# Shaping a minibinder for a bacterial amino acid-binding protein

Our target was an amino acid-binding protein from the Terrabacteria group: MQSLKLSVLPEKYAVWRLSPEEPVPGPVLQGAGFLSITKTNKELSIVCREELVPEHSVTESGWRILKVAGPLDFSLTGILAGLGQPLARQGISIFALSTYNTDYLLVKEEKLDATIAVLKGEGHQFL

We started from this 74-residue minibinder: SNLKIDPELSIKGDPRDPEVAELERIFRESEAAVAAGASDDRLFELFDQLMAQNRKVLRLGRAKHSTVAIRIDN

In silico complex, binder last:
């Protein structure tokens, strides 16, 4: 597994959902920070800064985001096995996302220090 | 695998496009492997392929949008 360079995004994030027919709120679309939207037949799932989530939303807050330094060559593989599998072995739940440029991993805030330690132990760097 | 694993794919692309078709094939194989209780090594191999193919679909402009998200809980 090639050594990767990672950074931790400074904000806290939430994973939350709407029904698939609901529009994404304008403040979420226009808010700063990372935004990910996944639409399936059953849900509209959103990752955004936790303060942008409307009240009474079905939400999981307290996530932190690790960004893999990119852009990645689209032929590059082994990123999730190299990052995610060691974390899973240590009992750390993860949420992985793929974008045009790179991959992101979400971990709970209380697991962030352990995550950094595990990934440094695998030879990865934090910027 | 003792992990609770949920891969998801959201894509707006032509299913006849070879790269879109390959992404959807890997996704179905990933879902089947999760349902079958495949080993962690096999699951992470499939997830790496899934994320790499998603990036390829996006970089080559083969879909209006495509998102792969993989949740792994202990």
């Amino acid at each position: 597994m090639q050594s990767l360079k990672l950074s931790v995004l400074p904000e806290k994030y939430a994973v939350w959902r709407l029904s698939p027919e609901e529009p994404v709120p304008g403040p979420v679309l226009q808010g700063a920070g990372f935004l990910s939207i996944t639409k399936t037949n059953k849900e509209l799932s959103i990752v955004c800064r936790e303060e942008l989530v409307p009240e009474h939303s079905v939400t999981e807050s307290g996530w932190r985001i690790l960004k893999v330094a990119g852009p990645l060559d689209f032929s590059l593989t082994g990123i999730l096995a190299g990052l995610g599998q060691p974390l899973a072995r240590q009992g750390i739940s993860i949420f992985a996302l793929s974008t045009y440029n790179t991959d992101y991993l979400l971990v709970k805030e209380e697991k962030l220090d352990a995550t950094i330690a595990v990934l440094k132990g695998e030879g990865h760097q934090f910027l | 695998s003792n992990l609770k694993i949920d891969p998801e794919l959201s894509i707006k692309g032509d299913p006849r496009d070879p790269e879109v078709a390959e992404l959807e094939r890997i996704f179905r194989e990933s879902e089947a492997a999760v349902a079958a209780g495949a080993s962690d090594d096999r699951l992470f191999e499939l997830f790496d392929q899934l994320m790499a193919q998603n990036r390829k679909v996006l970089r080559l402009g083969r879909a209006k949008h495509s998102t792969v998200a993989i949740r792994i809980d202990n």

The site offered a helix, an exposed strand edge and neighbouring loops. The binder's second helix lay across target Leu80 and reached toward Phe74, Tyr100 and Asp103. Its second strand paired with the target backbone at Ile94, Ala96 and Ser98, while its first strand ran near target Thr38 and Glu43. However plausible, the structures and binding effects here were all computed, never measured.

## The helix tip and the aromatic loops

We began with Arg55Leu. Binder Arg55 rested against target Leu72 and Phe74 and formed a salt bridge with Asp103. This variant's predicted binding was weaker than that of the starting design, our first baseline. Leucine kept the hydrophobic contacts and reached Tyr100, but lost the salt bridge and a hydrogen bond, suggesting that packing alone was insufficient.

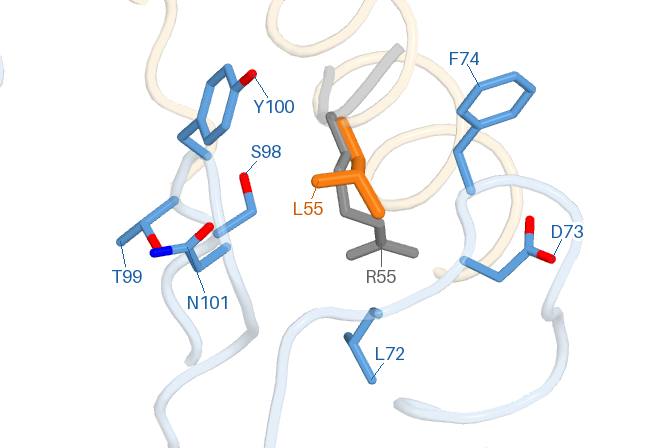
Arg55Leu near target Leu72, Phe74 and Tyr100, with the old side chain gray, the new one orange and target residues blue. The close-ups each come from a single predicted structure, whose polar contacts are dashed; the description keeps to bonds found in a majority of the models.

Next came Arg59Gln, one turn along, where arginine hydrogen-bonded to the target backbone at Leu72, Tyr100 and Asn101. For predicted binding, the mutation was beneficial, and it entered the baseline. Glutamine traded the Asn101 bond for one to Phe74, so its shorter amide perhaps fitted these loops better.

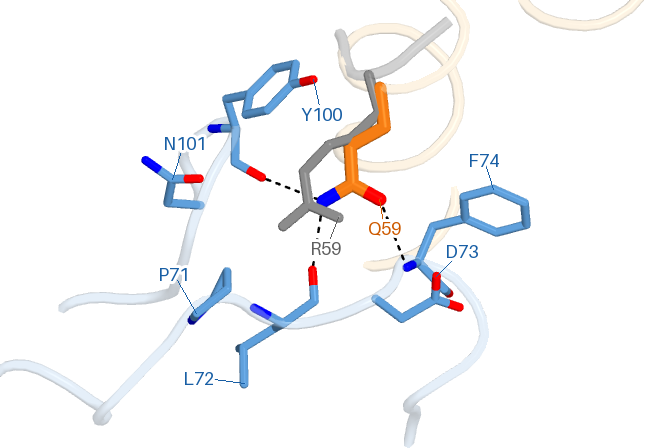
Arg59Gln among target Leu72, Phe74, Tyr100 and Asn101.

Leu3Trp+Ala52Val+Arg55Lys+Leu58Asp changed a loop residue touching target Ala88 and helix residues beside Thr77, Asp103 and Tyr100, respectively. When these were introduced, modelled binding was greatly weakened. Lys55 kept the salt bridge, but Asp58 hardly reached Tyr100. Losing that hydrophobic contact may have hurt, though no mutation was isolated.

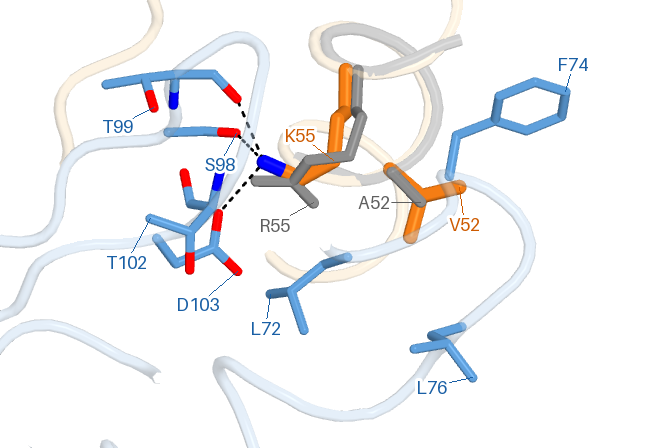
Arg55Lys and Ala52Val near target Phe74, Leu76 and Asp103.

Asp48Met+Arg55Ile+Gln59Phe+Arg71Ala replaced polar residues that engaged, respectively, the target's Ile79–Ala81 backbone, Asp103, the loop backbones and Glu60. What we saw in the prediction was far looser binding. No reliable pose emerged, plausibly because so many polar anchors vanished together.

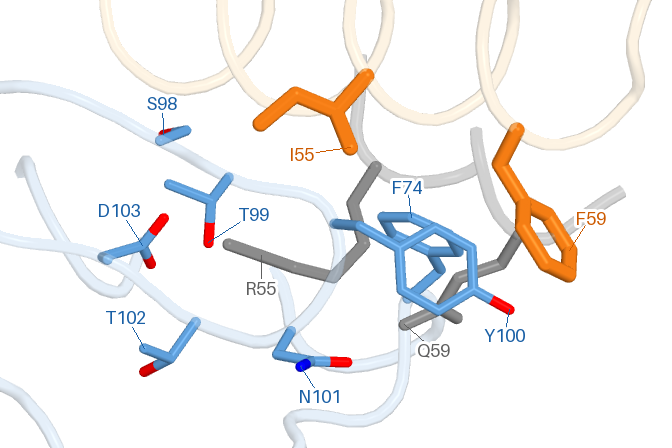
Arg55Ile and Gln59Phe with target Phe74, Tyr100 and Asp103.

## The strands and the middle of the helix

Ala69Gly removed a second-strand methyl group that touched target Phe95. The binder was expected to bind about equally well, and the baseline stayed. Glycine only grazed Phe95, so that contact apparently mattered little.

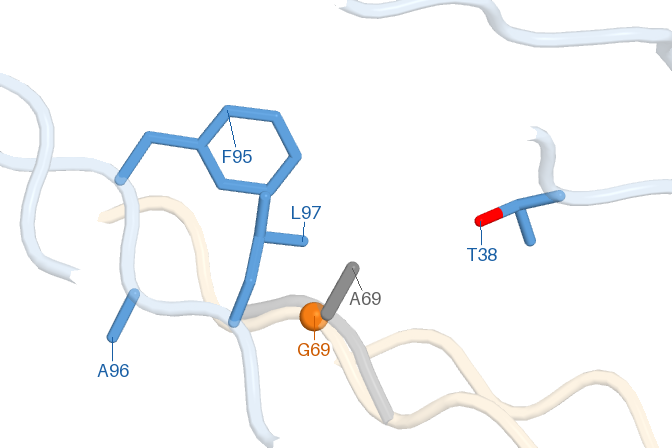
Ala69Gly beside target Phe95, Ala96 and Leu97.

In Glu8Met+Arg42Glu+Met51Leu+Gln59Arg, binder Glu8 had sat near target Glu43, Arg42 had no steady partner, Met51 nestled between target Leu80 and the strand edge, and Gln59 held the loops. Predicted binding fell below the baseline's. Met8 reached target Phe95, but Leu51 lost touch with Ala96, Leu97 and Asp103. That poorer fit, the return of Arg59, or both could explain the decline.

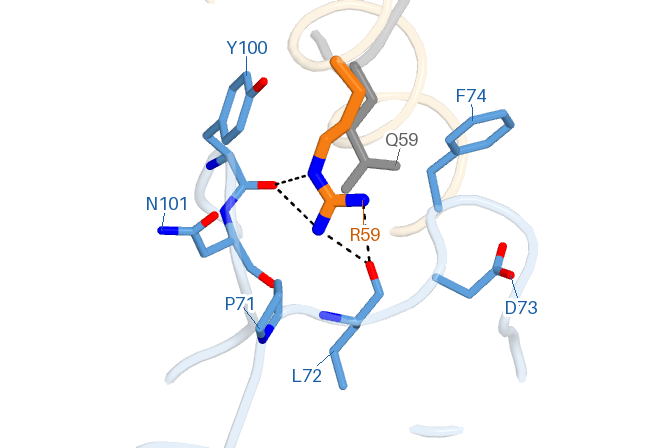
Gln59Arg among target Leu72, Phe74, Tyr100 and Asn101.

Then came Phe47Leu+Arg55Lys+Ser66Ala+Ala69Gly. Binder Ser66 had no steady contact, while the others met target Leu80, Asp103 and Phe95, respectively. The combination benefited computed binding and became the baseline. Leu47 still touched Leu80, now joined by binder Ile70, and Lys55 preserved the salt bridge. A smaller residue at 47 may have let the surfaces settle, but the credit belonged to the set.

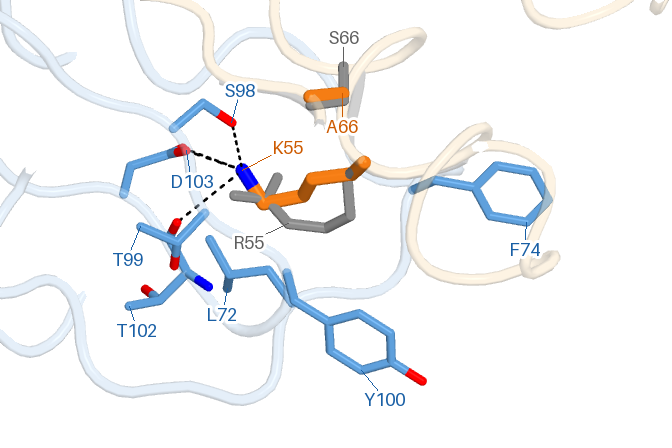
Arg55Lys and Ser66Ala with target Phe74, Ser98 and Asp103.

## Around the target helix

Leu9His+Phe44Thr+Gln59Ile altered a marginal contact with target Thr40, a ring lying over Leu80, Ala81, Gly84 and Gln85, and the loop-binding amide. With these introduced, predicted binding dropped sharply, and the binder could not be placed with confidence. Threonine presumably covered too little helix, and isoleucine's side chain could offer no hydrogen bonds.

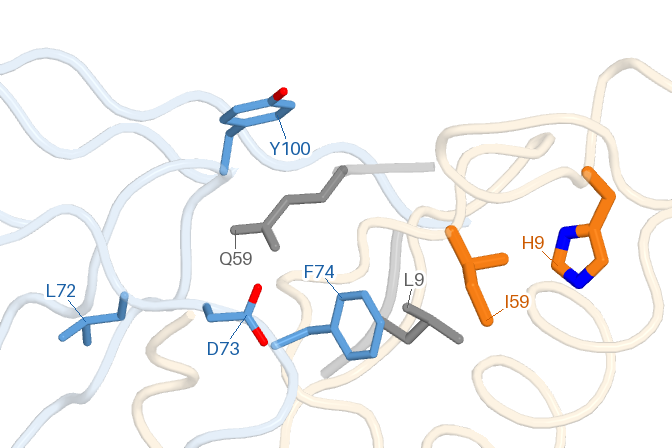
Gln59Ile and Leu9His, laid onto the earlier design's pose, with target Leu72, Phe74 and Tyr100.

In Leu9Ala+Asp41Leu+Asp48Glu+Asn54His, binder Leu9 and Asn54 had only brushed the target, whereas Asp41 bonded to its Gln85 and Asp48 to its Ile79–Ala81 backbone. The model showed much looser binding. Glu48 kept the backbone bonds, but the Gln85 bond disappeared and binder Phe44 lost target Ala81 and Gly84. A carboxylate suits the free backbone NH groups at a helix's start, yet glutamate's extra length may have shifted the packing.

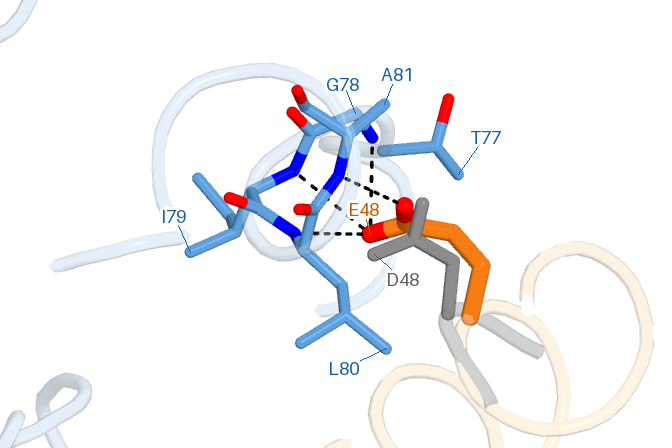
Asp48Glu beside target Gly78, Ile79, Leu80 and Ala81.

Asn74His changed the binder's last residue, which touched target Gly91 and Ser93. The variant was predicted to bind about as well and was not kept. Histidine bonded to the backbones of Ala88 and Ile92, but these new contacts brought no evident gain.

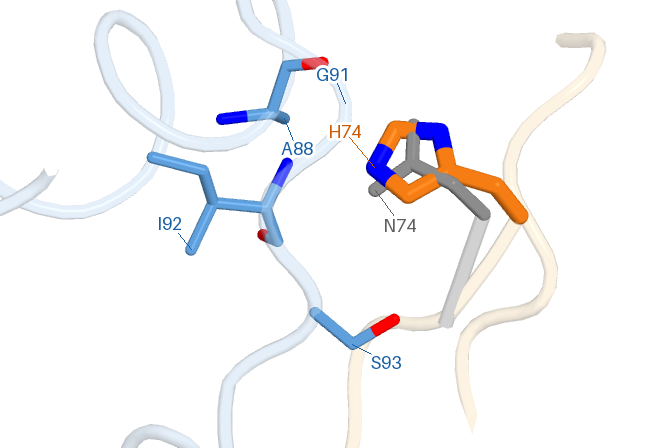
Asn74His near target Ala88, Gly91, Ile92 and Ser93.

Leu9Phe+Phe44Ile+Gln59Asn+Val68Gly revisited the positions facing target Thr40, the helix and the loops, along with a valine paired to the Ser98 backbone. Predicted binding was far weaker than the baseline's, with no dependable pose. Again, losing the ring at 44 was a suspect, although asparagine's shorter reach or glycine's flexibility could have contributed.

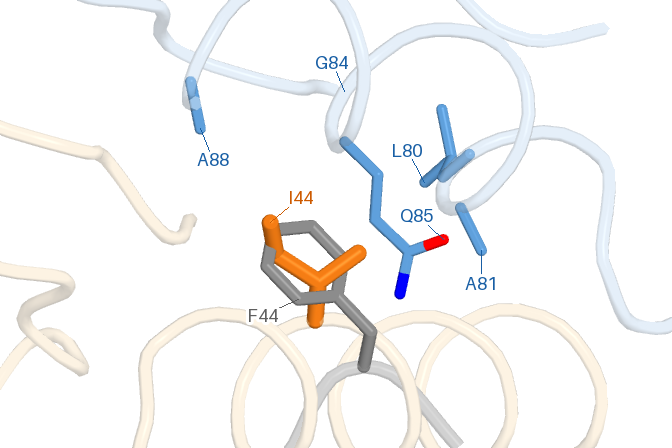
Phe44Ile with target Leu80, Ala81, Gly84 and Gln85.

## Both ends of the binder helix

Leu58Tyr replaced a leucine resting on target Tyr100. For modelled binding, it was harmful. Tyrosine kept that contact, but binder Lys55 lost its bond to the target's Thr102 backbone, hinting that the larger ring disturbed its neighbours.

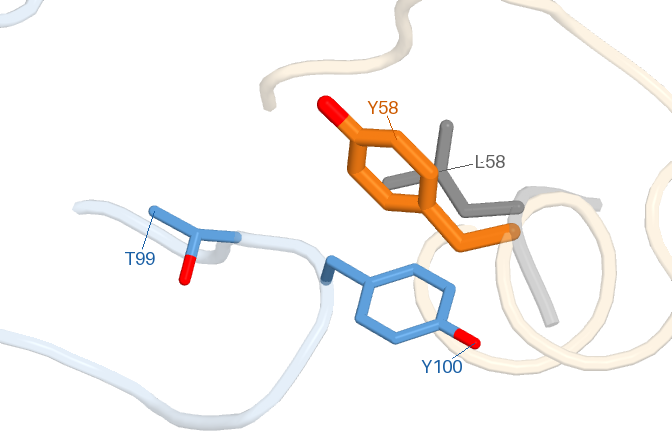
Leu58Tyr beside target Thr99 and Tyr100.

Asp40Phe+Asp48Glu+Gln59Glu+Gly69Ala changed two residues that skimmed target Gln85 and Phe95, plus the backbone-binding residues at 48 and 59. Once these were introduced, computed binding was severely weakened. Phe40 gained contacts along the target helix, but Glu59 lost the loop hydrogen bonds and Glu48 the bond to Ile79. Unlike glutamine, charged glutamate cannot donate to backbone carbonyls, which probably contributed.

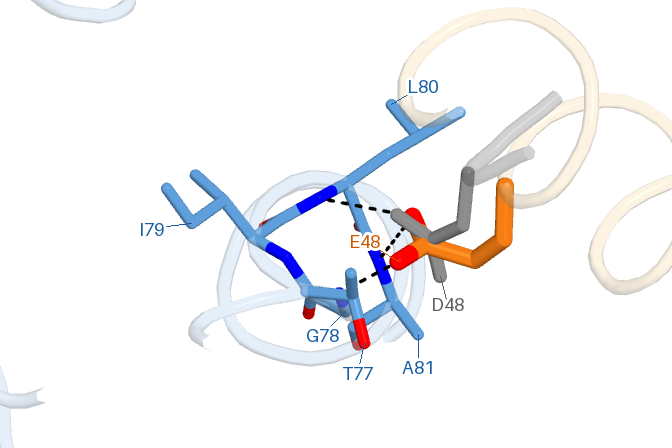
Asp48Glu near target Ile79, Leu80 and Ala81.

## The strands and their surroundings

In Glu8Arg+Lys56Val+Ile72Val, the original residues faced target Glu43, Phe74 and Ile94, respectively. What the prediction showed was looser binding. Arg8 made a salt bridge with Glu43 and both valines kept their partners, but binder Gln59 lost a hydrogen bond to target Phe74, and binder Leu60 lost contact with it. Those losses may have outweighed the new charge pair.

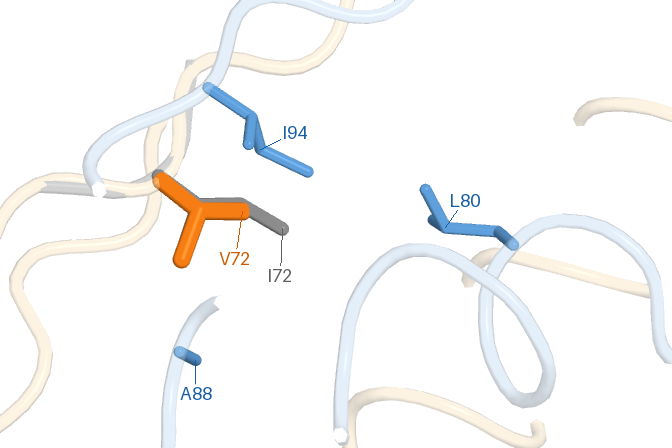
Ile72Val with target Leu80, Ala88 and Ile94.

Phe44Trp+Lys55Arg+Ile72Val+Asn74Asp changed residues contacting the target helix, Asp103, Ile94 and Gly91. This variant was expected to bind about equally well, so the baseline stood. Trp44 covered the same patch and Arg55 retained the salt bridge, suggesting that the essential chemistry survived.

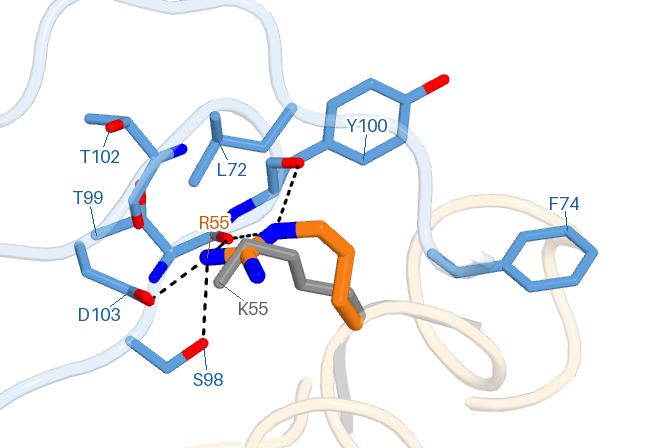
Lys55Arg among target Phe74, Tyr100, Thr102 and Asp103.

Ile5Val+Asp6Lys+Glu8Met lay in the binder's first strand, where Ile5 and Asp6 had no steady contacts and Glu8 sat near the like charge of target Glu43. Predicted binding was stronger than the baseline's, and all three were kept. Lys6 formed a salt bridge with Glu43, while Met8 lay against target Phe95. Replacing repulsion with attraction probably helped, though Met8 had also appeared in a weaker variant and was never tested alone.

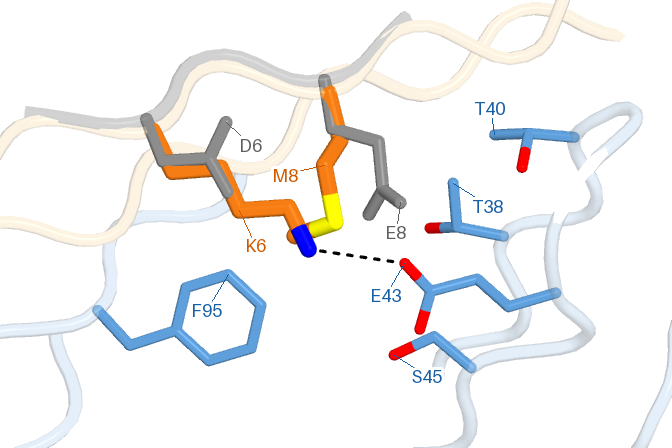
Glu8Met and Asp6Lys near target Thr40, Glu43 and Phe95.

## The whole interface

The best design carried Ile5Val+Asp6Lys+Glu8Met+Phe47Leu+Arg55Lys+Arg59Gln+Ser66Ala+Ala69Gly and was predicted to bind far better than the start. Its sequence was: SNLKVKPMLSIKGDPRDPEVAELERIFRESEAAVAAGASDDRLFELLDQLMAQNKKVLQLGRAKHATVGIRIDN

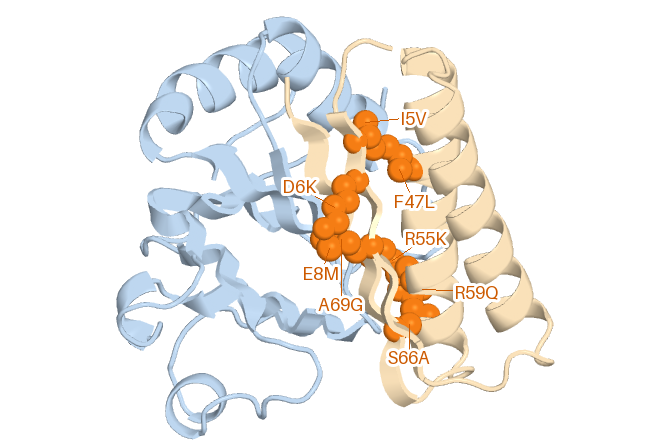
The final complex, with the target pale blue, the binder pale orange and side chains that differ from the start as orange spheres.

So what did this target want? At the loops, the predictions favored lysine or arginine at binder position 55, facing target Asp103, with leucine at 58 against Tyr100 and glutamine at 59 to bond to the backbone. Single mutations argued against leucine at 55 and tyrosine at 58.

Less directly, through combined mutations, they favored an aromatic ring at 44 on the target helix, a short aspartate at 48 capping it, and flexible methionine at 51. The first strand did best with a positive charge at 6 and a hydrophobic side chain at 8. The best design also retained backbone pairing through 68, 70 and 72, while 69 and 74 tolerated the changes tried. The combinations to avoid, by these predictions, were those that removed the ring at 44, lengthened the acid at 48 or gave up the hydrogen-bond donor at 59.